# Mutations in a minibinder against glutaredoxin-like protein DUF836

The target was glutaredoxin-like protein DUF836 from Oceanospirillaceae.

Target sequence: MHNITLYGTLGCHLCEEAEAWLAHFYPQLSYMQIDIACDERLVEQYGIRIPVLAVGSIELDWPFNLEQFQDVMLNQARILESSSSAGQVQSSTRRVLKPIS

Starting binder sequence: SEELERLYEEMLRRMRRRYEEYRERVNPEAREEIDRIYNFMRSLAERFYRRAKEDPRMSLEEAKDRFEIILGIMERAMREVLREAENQ

Here is the predicted structure of the unmutated complex.
């Protein structure tokens, strides 16, 4: 199961919007909520970005739509599959051998 | 952009006013921490303002929401300092 965290703070209108969005489209989604105001390192990292949804190692800044959320969930699943697959190193970085068309 | 600058200046005035209020309420030993929080959050607000000026997609409403978030974070951090000082 993905580790899903919503970074925000109390009294944050944008954070309330993101929470309502998640409750509407994904009422069964389980995620942690972290109040960044208690940790200066989190404020430095997220303070002008909150709310931020972290899905494993991938972060999605509000506002976002359904397609963006679904892409993040899919990409995280691909990362987990890649780390269990042996050595598909560099074949997926086609940017080097297949440049801009 | 002129409207954005006015919002920023009002946010700075509110931030300073709230900072001064918290500074007076804490014991002198805690004032250095209140000052540190204020300077950190003011720097963050300035960084956001610089970004907002350069962002053609930034609406005045989003900018106002972001300034309120920054102010709220500062107040919560300062309130924690006050709470800890009262428990000493």
């Amino acid at each position: 199961m993905h580790n899903i965290t919503l970074y925000g703070t109390l009294g944050c209108h944008l954070c309330e919007e993101a929470e309502a969005w998640l409750a509407h489209f994904y009422p069964q989604l389980s995620y942690m909520q972290i109040d960044i105001a208690c940790d200066e390192r989190l404020v430095e990292q997220y303070g002008i970005r909150i709310p931020v949804l972290a899905v494993g190692s991938i972060e999605l800044d509000w506002p976002f739509n359904l397609e963006q959320f679904q892409d993040v969930m899919l990409n995280q699943a691909r990362i987990l599959e890649s780390s269990s697959s042996a050595g598909q190193v560099q074949s997926s970085t086609r940017r080097v051998l297949k440049p801009i068309s | 952009s002129e409207e954005l600058e006015r919002l920023y200046e009002e946010m700075l005035r509110r931030m300073r006013r709230r900072y001064e209020e918290y500074r007076e309420r804490v014991n002198p030993e805690a004032r250095e921490e209140i000052d540190r929080i204020y300077n950190f959050m003011r720097s963050l607000a300035e960084r956001f303002y610089r970004r907002a000026k350069e962002d053609p997609r930034m609406s005045l409403e989003e900018a106002k929401d972001r300034f309120e978030i920054i102010l709220g974070i500062m107040e919560r951090a300062m309130r924690e300092v006050l709470r800890e000082a009262e428990n000493q």

All structures and binding outcomes described here came from computed predictions, not from measurements.

## Arginines along the contact helices

Candidate 1, R47L+R76S in the binder, was predicted to lose to the starting design, which remained the baseline. Binder R47, on helix 2, had formed a salt bridge with target E44, whereas leucine lay against target I48. Binder R76, on helix 3, had paired with target D35, hydrogen-bonded to target T9 and rested on target L10 and A37; serine only grazed this area. Lost charge pairing was a plausible cause, but the mutations were not tested separately.

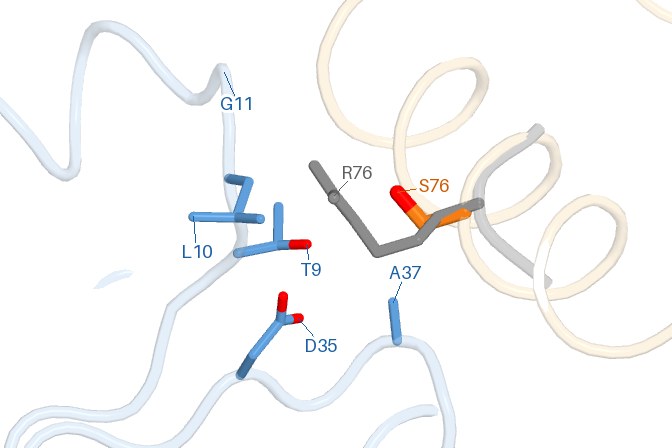
R76S near target T9, L10, D35 and A37, with the old side chain in gray, the new one in orange and target residues in blue. Each close-up shows one of several predicted models, with close polar atoms joined by dashes; the discussion ignores those that don't recur across predictions.

For candidate 2, R36K+R47K, the predicted strength of binding fell. The salt bridges from binder R36 to target E40 and from binder R47 to target E44 both disappeared, with K47 settling against target I48. Lysine preserved the charge, but its shorter reach and smaller charged group may have suited these glutamates less well.

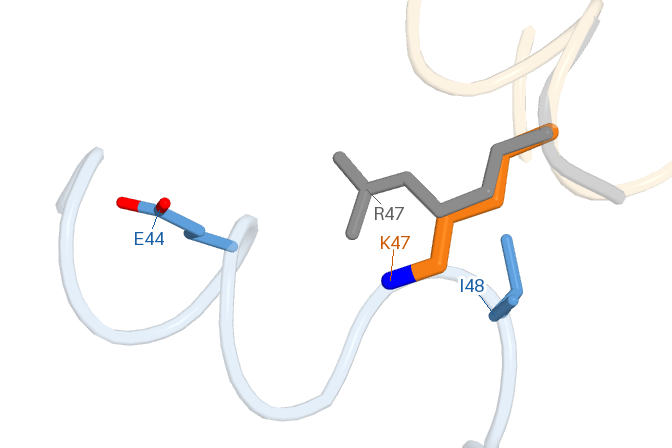
R47K beside target E44 and I48.

Candidate 3, R66M+R76E, was classed as sharply lowering predicted affinity, and no reliable bound arrangement emerged. In the baseline, binder R66 had lain against target L14 and hydrogen-bonded to the backbone of target I50. A methionine side chain cannot donate that bond, and glutamate at binder position 76 would face the acidic target D35, so either could have contributed.

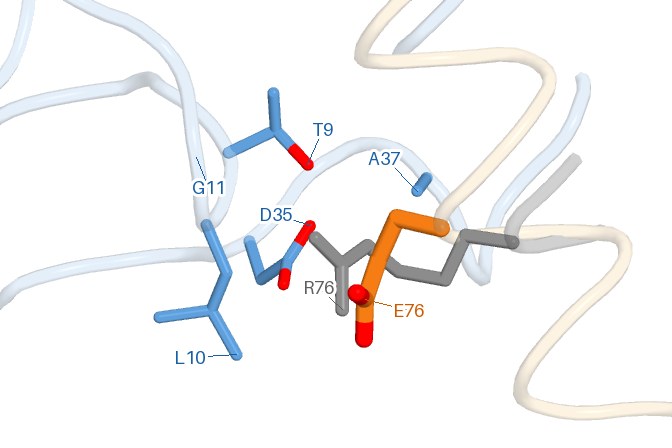
R76E with target T9, L10, D35 and A37.

## The target-facing side of helix 3

Candidate 4, E10N+I69N, was a predicted winner for binding and became the baseline. Binder position 10, on helix 1, made no stable target contact before or after. At binder position 69, asparagine kept the isoleucine's contacts with target C12 and I50 but not with target L14. These contacts did not explain the gain.

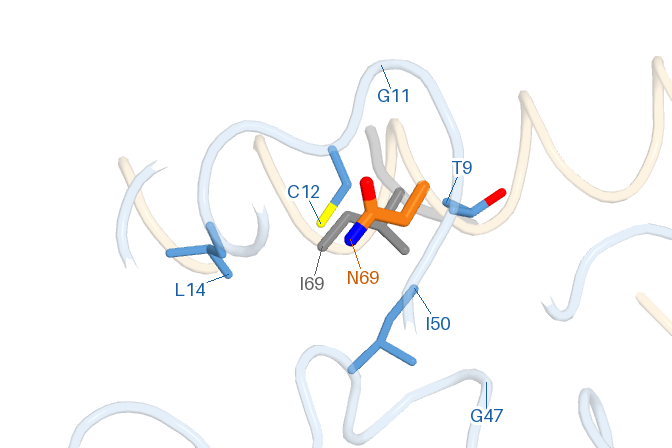
I69N among target C12, L14 and I50.

With candidate 5, R66L+I73E, modelled binding weakened greatly, and the binder could not be placed with confidence. Leucine could not reproduce the hydrogen bonds that binder R66 now made to the backbone of target I48 and I50. Binder I73 had occupied a largely nonpolar patch formed by target T9, I36, A37 and V43, where burying a carboxylate would probably be costly.

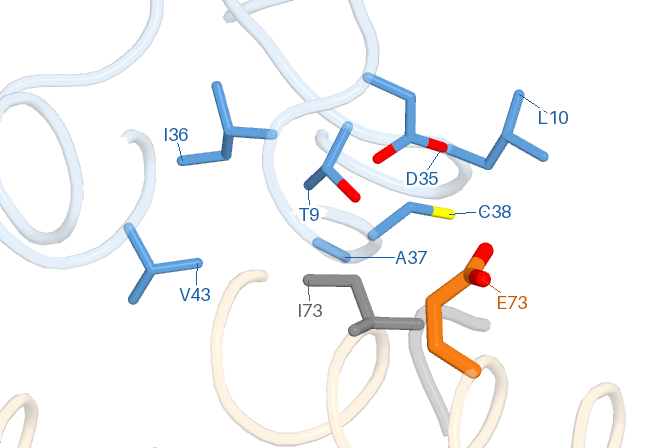
I73E at target T9, I36, A37 and V43.

Candidate 6, E61R+D65Y, was predicted to be affinity-enhancing, and both mutations entered the baseline. Binder E61 had lacked a regular partner, whereas arginine formed a salt bridge with target E17. Binder D65 had hydrogen-bonded to target H13 and touched target L14; tyrosine packed against both. Binder R66 also gained a bond to the backbone of target R49. Removing acidic side chains near target E17 and supplying a complementary charge may have helped.

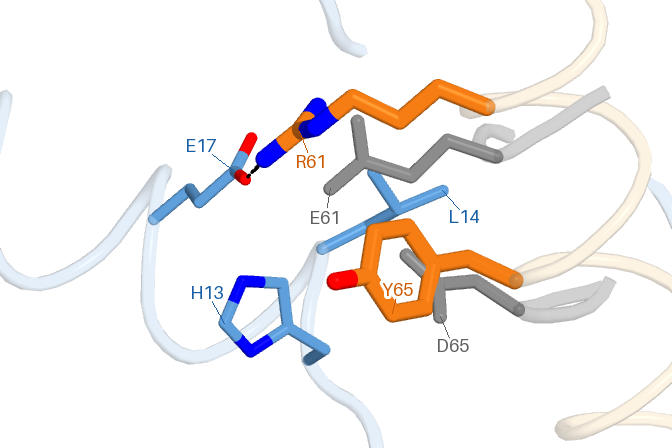
D65Y and E61R with target H13, L14 and E17.

## Helix 2 and the neighbouring nonpolar patch

Candidate 7, F40E+L44E, lost heavily in predicted binding. Binder F40 had covered target E40, V43 and E44, and its replacement brought a negative charge close to both target glutamates. Binder L44 had rested on target G47 and I48, while glutamate there only brushed target E44 and I48. Repulsion and poorer packing were the likely causes.

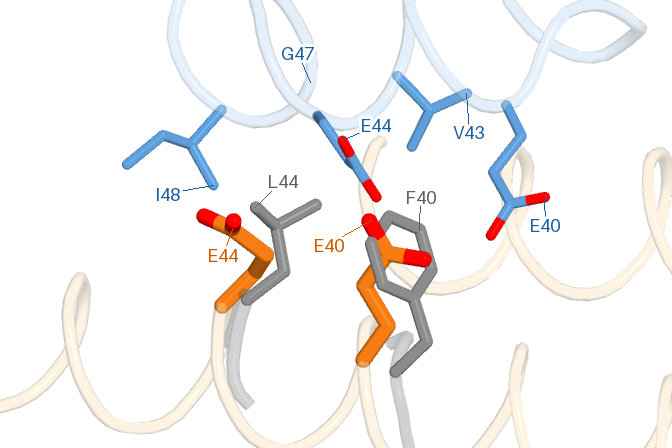
F40E and L44E opposite target E40, V43, E44, G47 and I48.

For candidate 8, F40L+I73L, the computed strength of binding stayed about level, and the baseline was kept. Binder L40 retained contact with target E40 and E44 but no longer reached target V43. Binder L73 met target T9, I36, A37 and V43 just as isoleucine had, consistent with a conservative exchange.

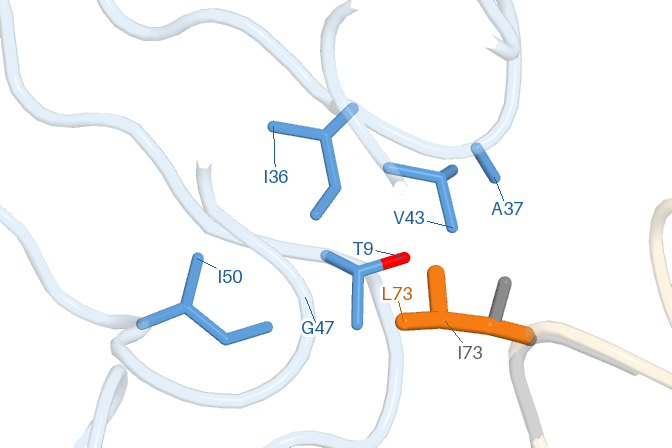
I73L against target T9, I36, A37 and V43.

Candidate 9, F40Y+R51L, was classed as roughly preserving predicted affinity and was not adopted. The tyrosine lay on target E40 and hydrogen-bonded to target E44, giving up the phenylalanine's contact with target V43. Binder R51 had packed against target I48, which leucine scarcely reached. These contacts either mattered little or offset one another.

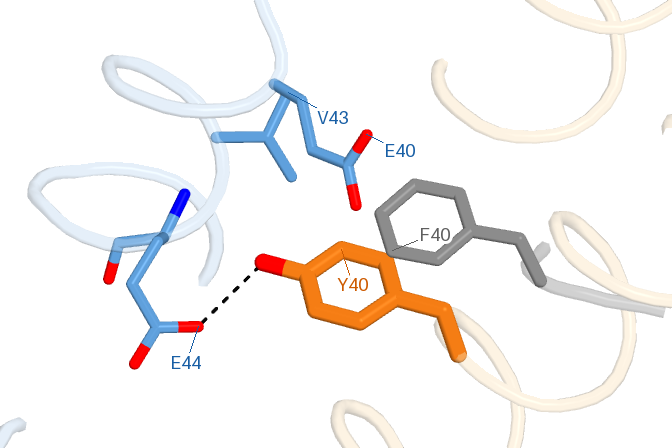
F40Y beside target E40, V43 and E44.

Candidate 10, R47E+R76M, came out about neutral for predicted binding, leaving the baseline unchanged. The salt bridges to target E44 and D35 were lost, but binder M76 packed against target L10, A37 and C38. Set beside candidate 1, this suggested that a long side chain at position 76 mattered more than its charge, although the baseline and the accompanying mutation differed.

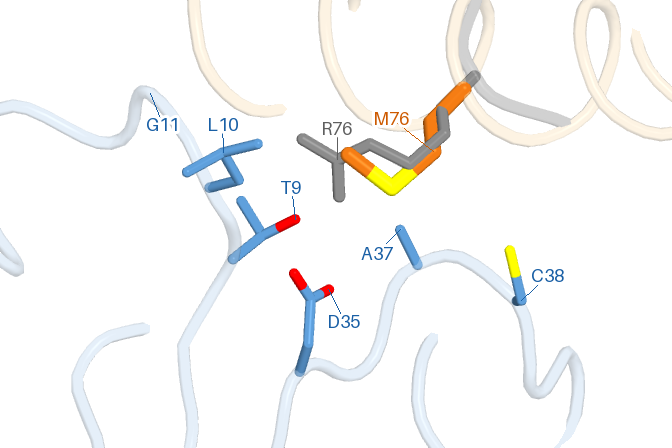
R76M near target L10, D35, A37 and C38.

For candidate 11, M11T+F48L+I73L, predicted binding grew stronger, and all three mutations were carried forward. Binder position 11 had no lasting target contact in either form. Binder L48 kept the phenylalanine's contact with target I48, and binder L73 occupied the same patch as isoleucine. Binder I70 gained contact with target I48 as binder L44 left target G47, but both shifts had also occurred in neutral candidates 8 and 10. The contacts therefore left the improvement unexplained.

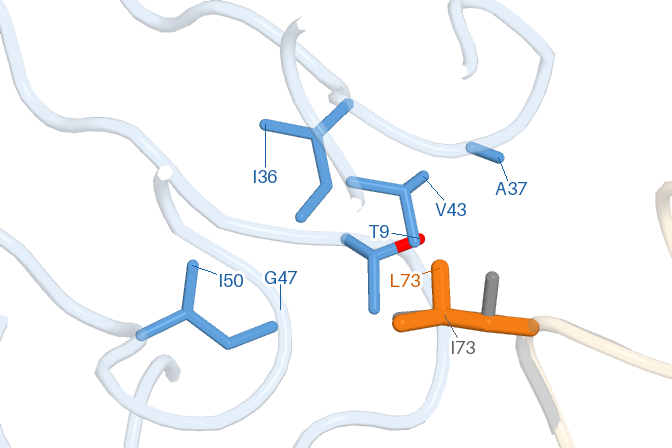
I73L with target T9, I36, A37, V43 and I50.

## The backbone around target I50 and the flanking contacts

Candidate 12, F40I+L44V+R66Y, was predicted to be strongly affinity-lowering and gave no dependable complex. Binder R66 had by then been hydrogen-bonding to the backbone of target I48, R49, I50 and W62, a network that tyrosine was unlikely to replace. The β-branched residues at binder positions 40 and 44 may also have disturbed helix 2 or its fit against target V43 and I48.

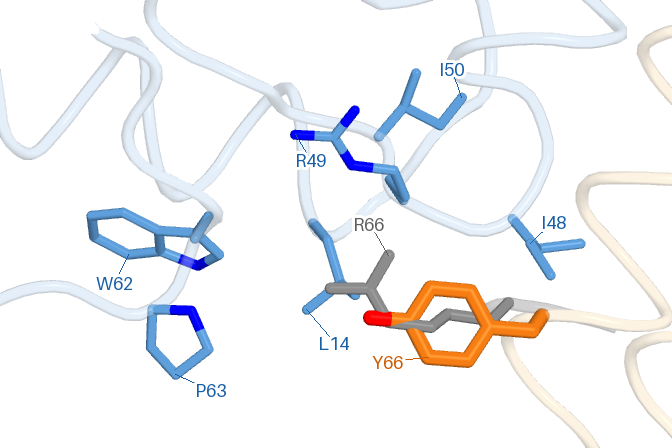
R66Y among target L14, I48, R49, I50 and W62.

Candidate 13, F40N+I70L, roughly tied with the baseline in predicted binding and was set aside. Binder N40 exchanged aromatic packing for a hydrogen bond to target E40. Binder L70 touched target G47 as well as I48, and binder L44 picked up target V43, perhaps compensating for the missing ring.

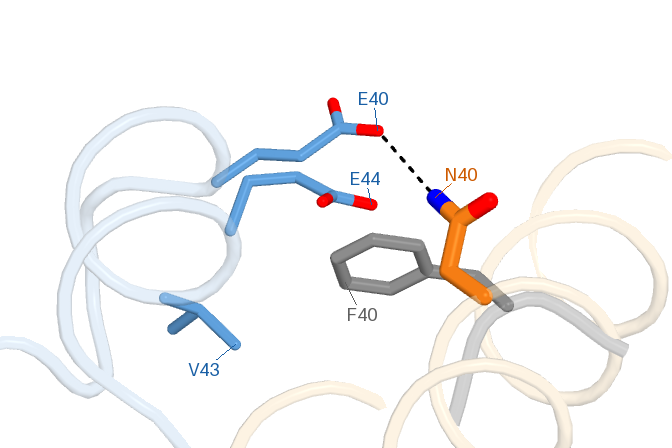
F40N facing target E40, V43 and E44.

With candidate 14, R36A+E62K, the expected strength of binding declined. Alanine removed the salt bridge to target E40. Binder E62 had only skimmed target L14, W62 and P63, while lysine settled on P63. Target I48 also lost its backbone bond from binder R66 and its contact with binder I70. As in candidate 2, the decline accompanied the loss of R36, although neither candidate isolated it.

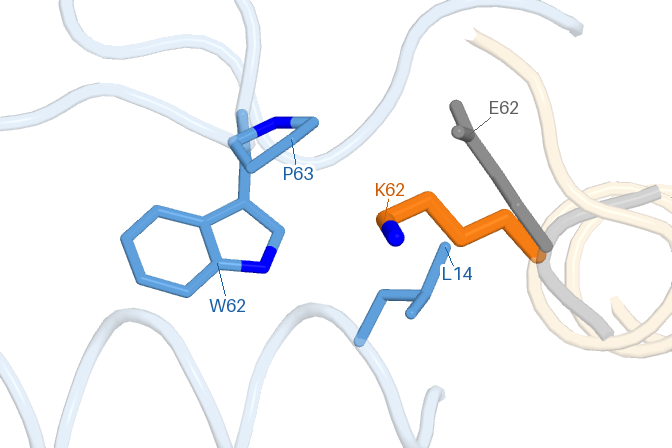
E62K near target L14, W62 and P63.

Candidate 15, Y65N+R66Q, was classed as greatly reducing modelled affinity. Neither new residue held a stable target contact, so the packing on target H13 and L14 vanished along with the arginine's backbone bonds. The binder shifted, and its I70 and R76 lost contact with target I48 and A37, respectively. Glutamine can donate hydrogen bonds, but apparently lacked the reach or charge needed here.

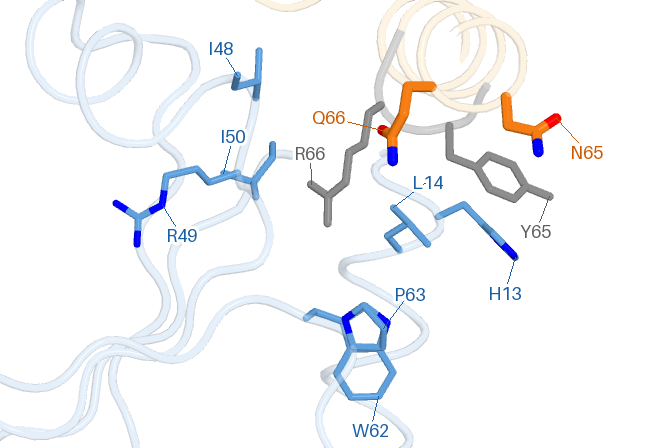
R66Q and Y65N with target H13, L14, I48, R49, I50 and W62.

Candidate 16, R47Q+R66S+R76S, was a predicted loser by a wide margin. The replacements made only glancing contacts where the arginines had supplied salt bridges to target E44 and D35 and the backbone bonds around target I50. Since candidate 10 had tolerated losing those salt bridges, R66S was the leading suspect, possibly compounded by the short serine at binder position 76.

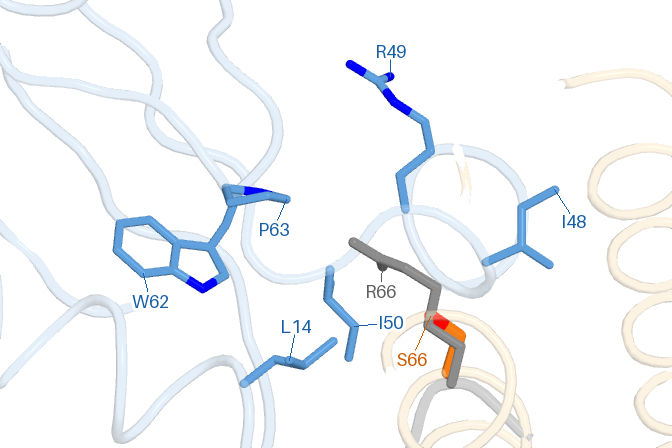
R66S beside target L14, I48, R49, I50 and W62.

## The polar rim and nonpolar centre

For candidate 17, R57N+Y65D+R76M, predicted binding held about steady, and the baseline stood. Binder loop position 57 had no consistent target partner either way. Binder D65 kept contact with target L14 but lost target H13 and sat near the like-charged target E17. Binder M76 gave up the arginine's polar bonds while packing on target T9 and A37. Tolerance of the reversion at position 65 hinted, without proving, that E61R had mattered more in candidate 6.

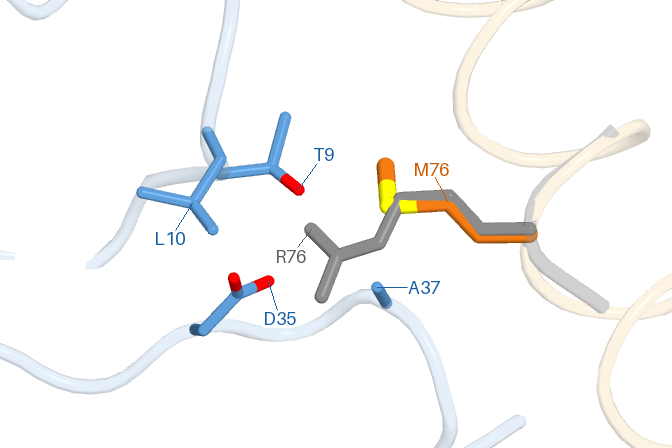
R76M with target T9, L10, D35 and A37.

Candidate 18, F40Q+R51V+E68G, was predicted to be broadly affinity-preserving and was not retained. Replacing the phenyl ring, binder Q40 still touched target V43 and hydrogen-bonded to target E44 and the backbone of target E40. Target V43 gained contact with binder L44 and lost it with binder L73. Binder position 51 remained marginal and position 68 had no steady partner, which probably limited their influence.

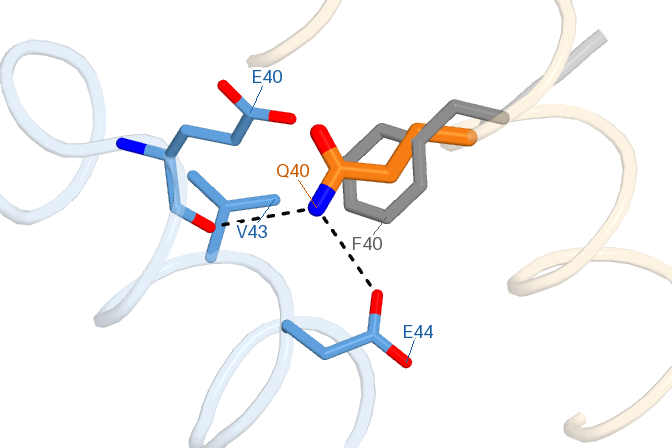
F40Q against target E40, V43 and E44.

Candidate 19, L44R+L48Y+L73Y, fell far behind the baseline in predicted binding and yielded no trustworthy placement. Binder L44 and L48 had both rested on target I48, and binder L73 on target T9, I36, A37 and V43. Larger, more polar side chains may have crowded these surfaces, but no single mutation could be blamed.

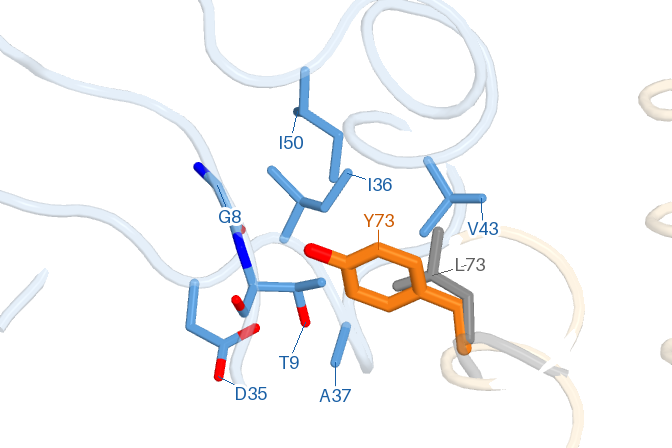
L73Y laid onto the baseline's pose, with target T9, I36, A37, V43 and I50.

## The resulting interface

The best design was candidate 11, which carried E10N+M11T+F48L+E61R+D65Y+I69N+I73L. It was predicted to bind far better than the starting design, with a confidently modelled interface.

Final binder sequence: SEELERLYENTLRRMRRRYEEYRERVNPEAREEIDRIYNFMRSLAERLYRRAKEDPRMSLREAKYRFENILGLMERAMREVLREAENQ

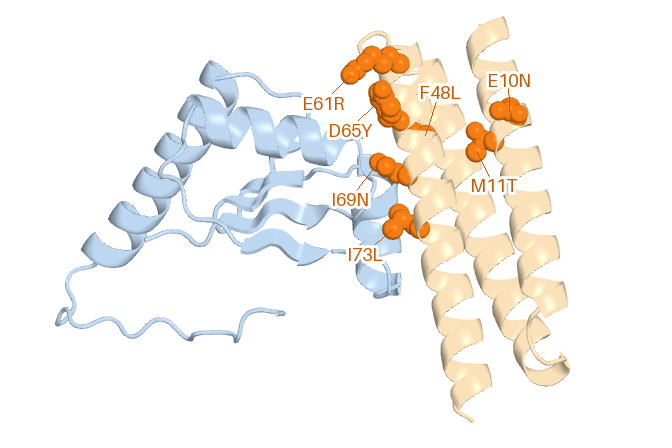
The whole final complex, with the target in pale blue, the binder in pale orange and side chains that differ from the start as orange spheres.

The predictions most consistently favored arginine at binder position 66, lying on target L14 and bonding to the backbone of target I48, R49, I50 and W62. Every candidate that replaced it fared far worse, although each carried other mutations. They also favored medium-sized aliphatic side chains at the centre: leucine or isoleucine at binder position 73 for target T9, I36, A37 and V43, and binder L44, L48 and I70 around target I48. Nearby, binder M41 covered target V43, and the polar binder N69 was accommodated against target C12 and I50.

At the rim, the predictions appeared to favor arginines at binder positions 36 and 61, opposite target E40 and E17. Binder position 76 accepted a long side chain, arginine or methionine, while the salt bridge from position 47 and the ring at position 65 were dispensable in the combinations tried. Binder position 40 tolerated aromatic, leucine and neutral amide side chains. Besides replacing R66, the changes to avoid, each inferred from combined mutations, were acids at binder positions 40 and 44, charged or bulky residues at 44 and 73, serine at 76 and the loss of R36.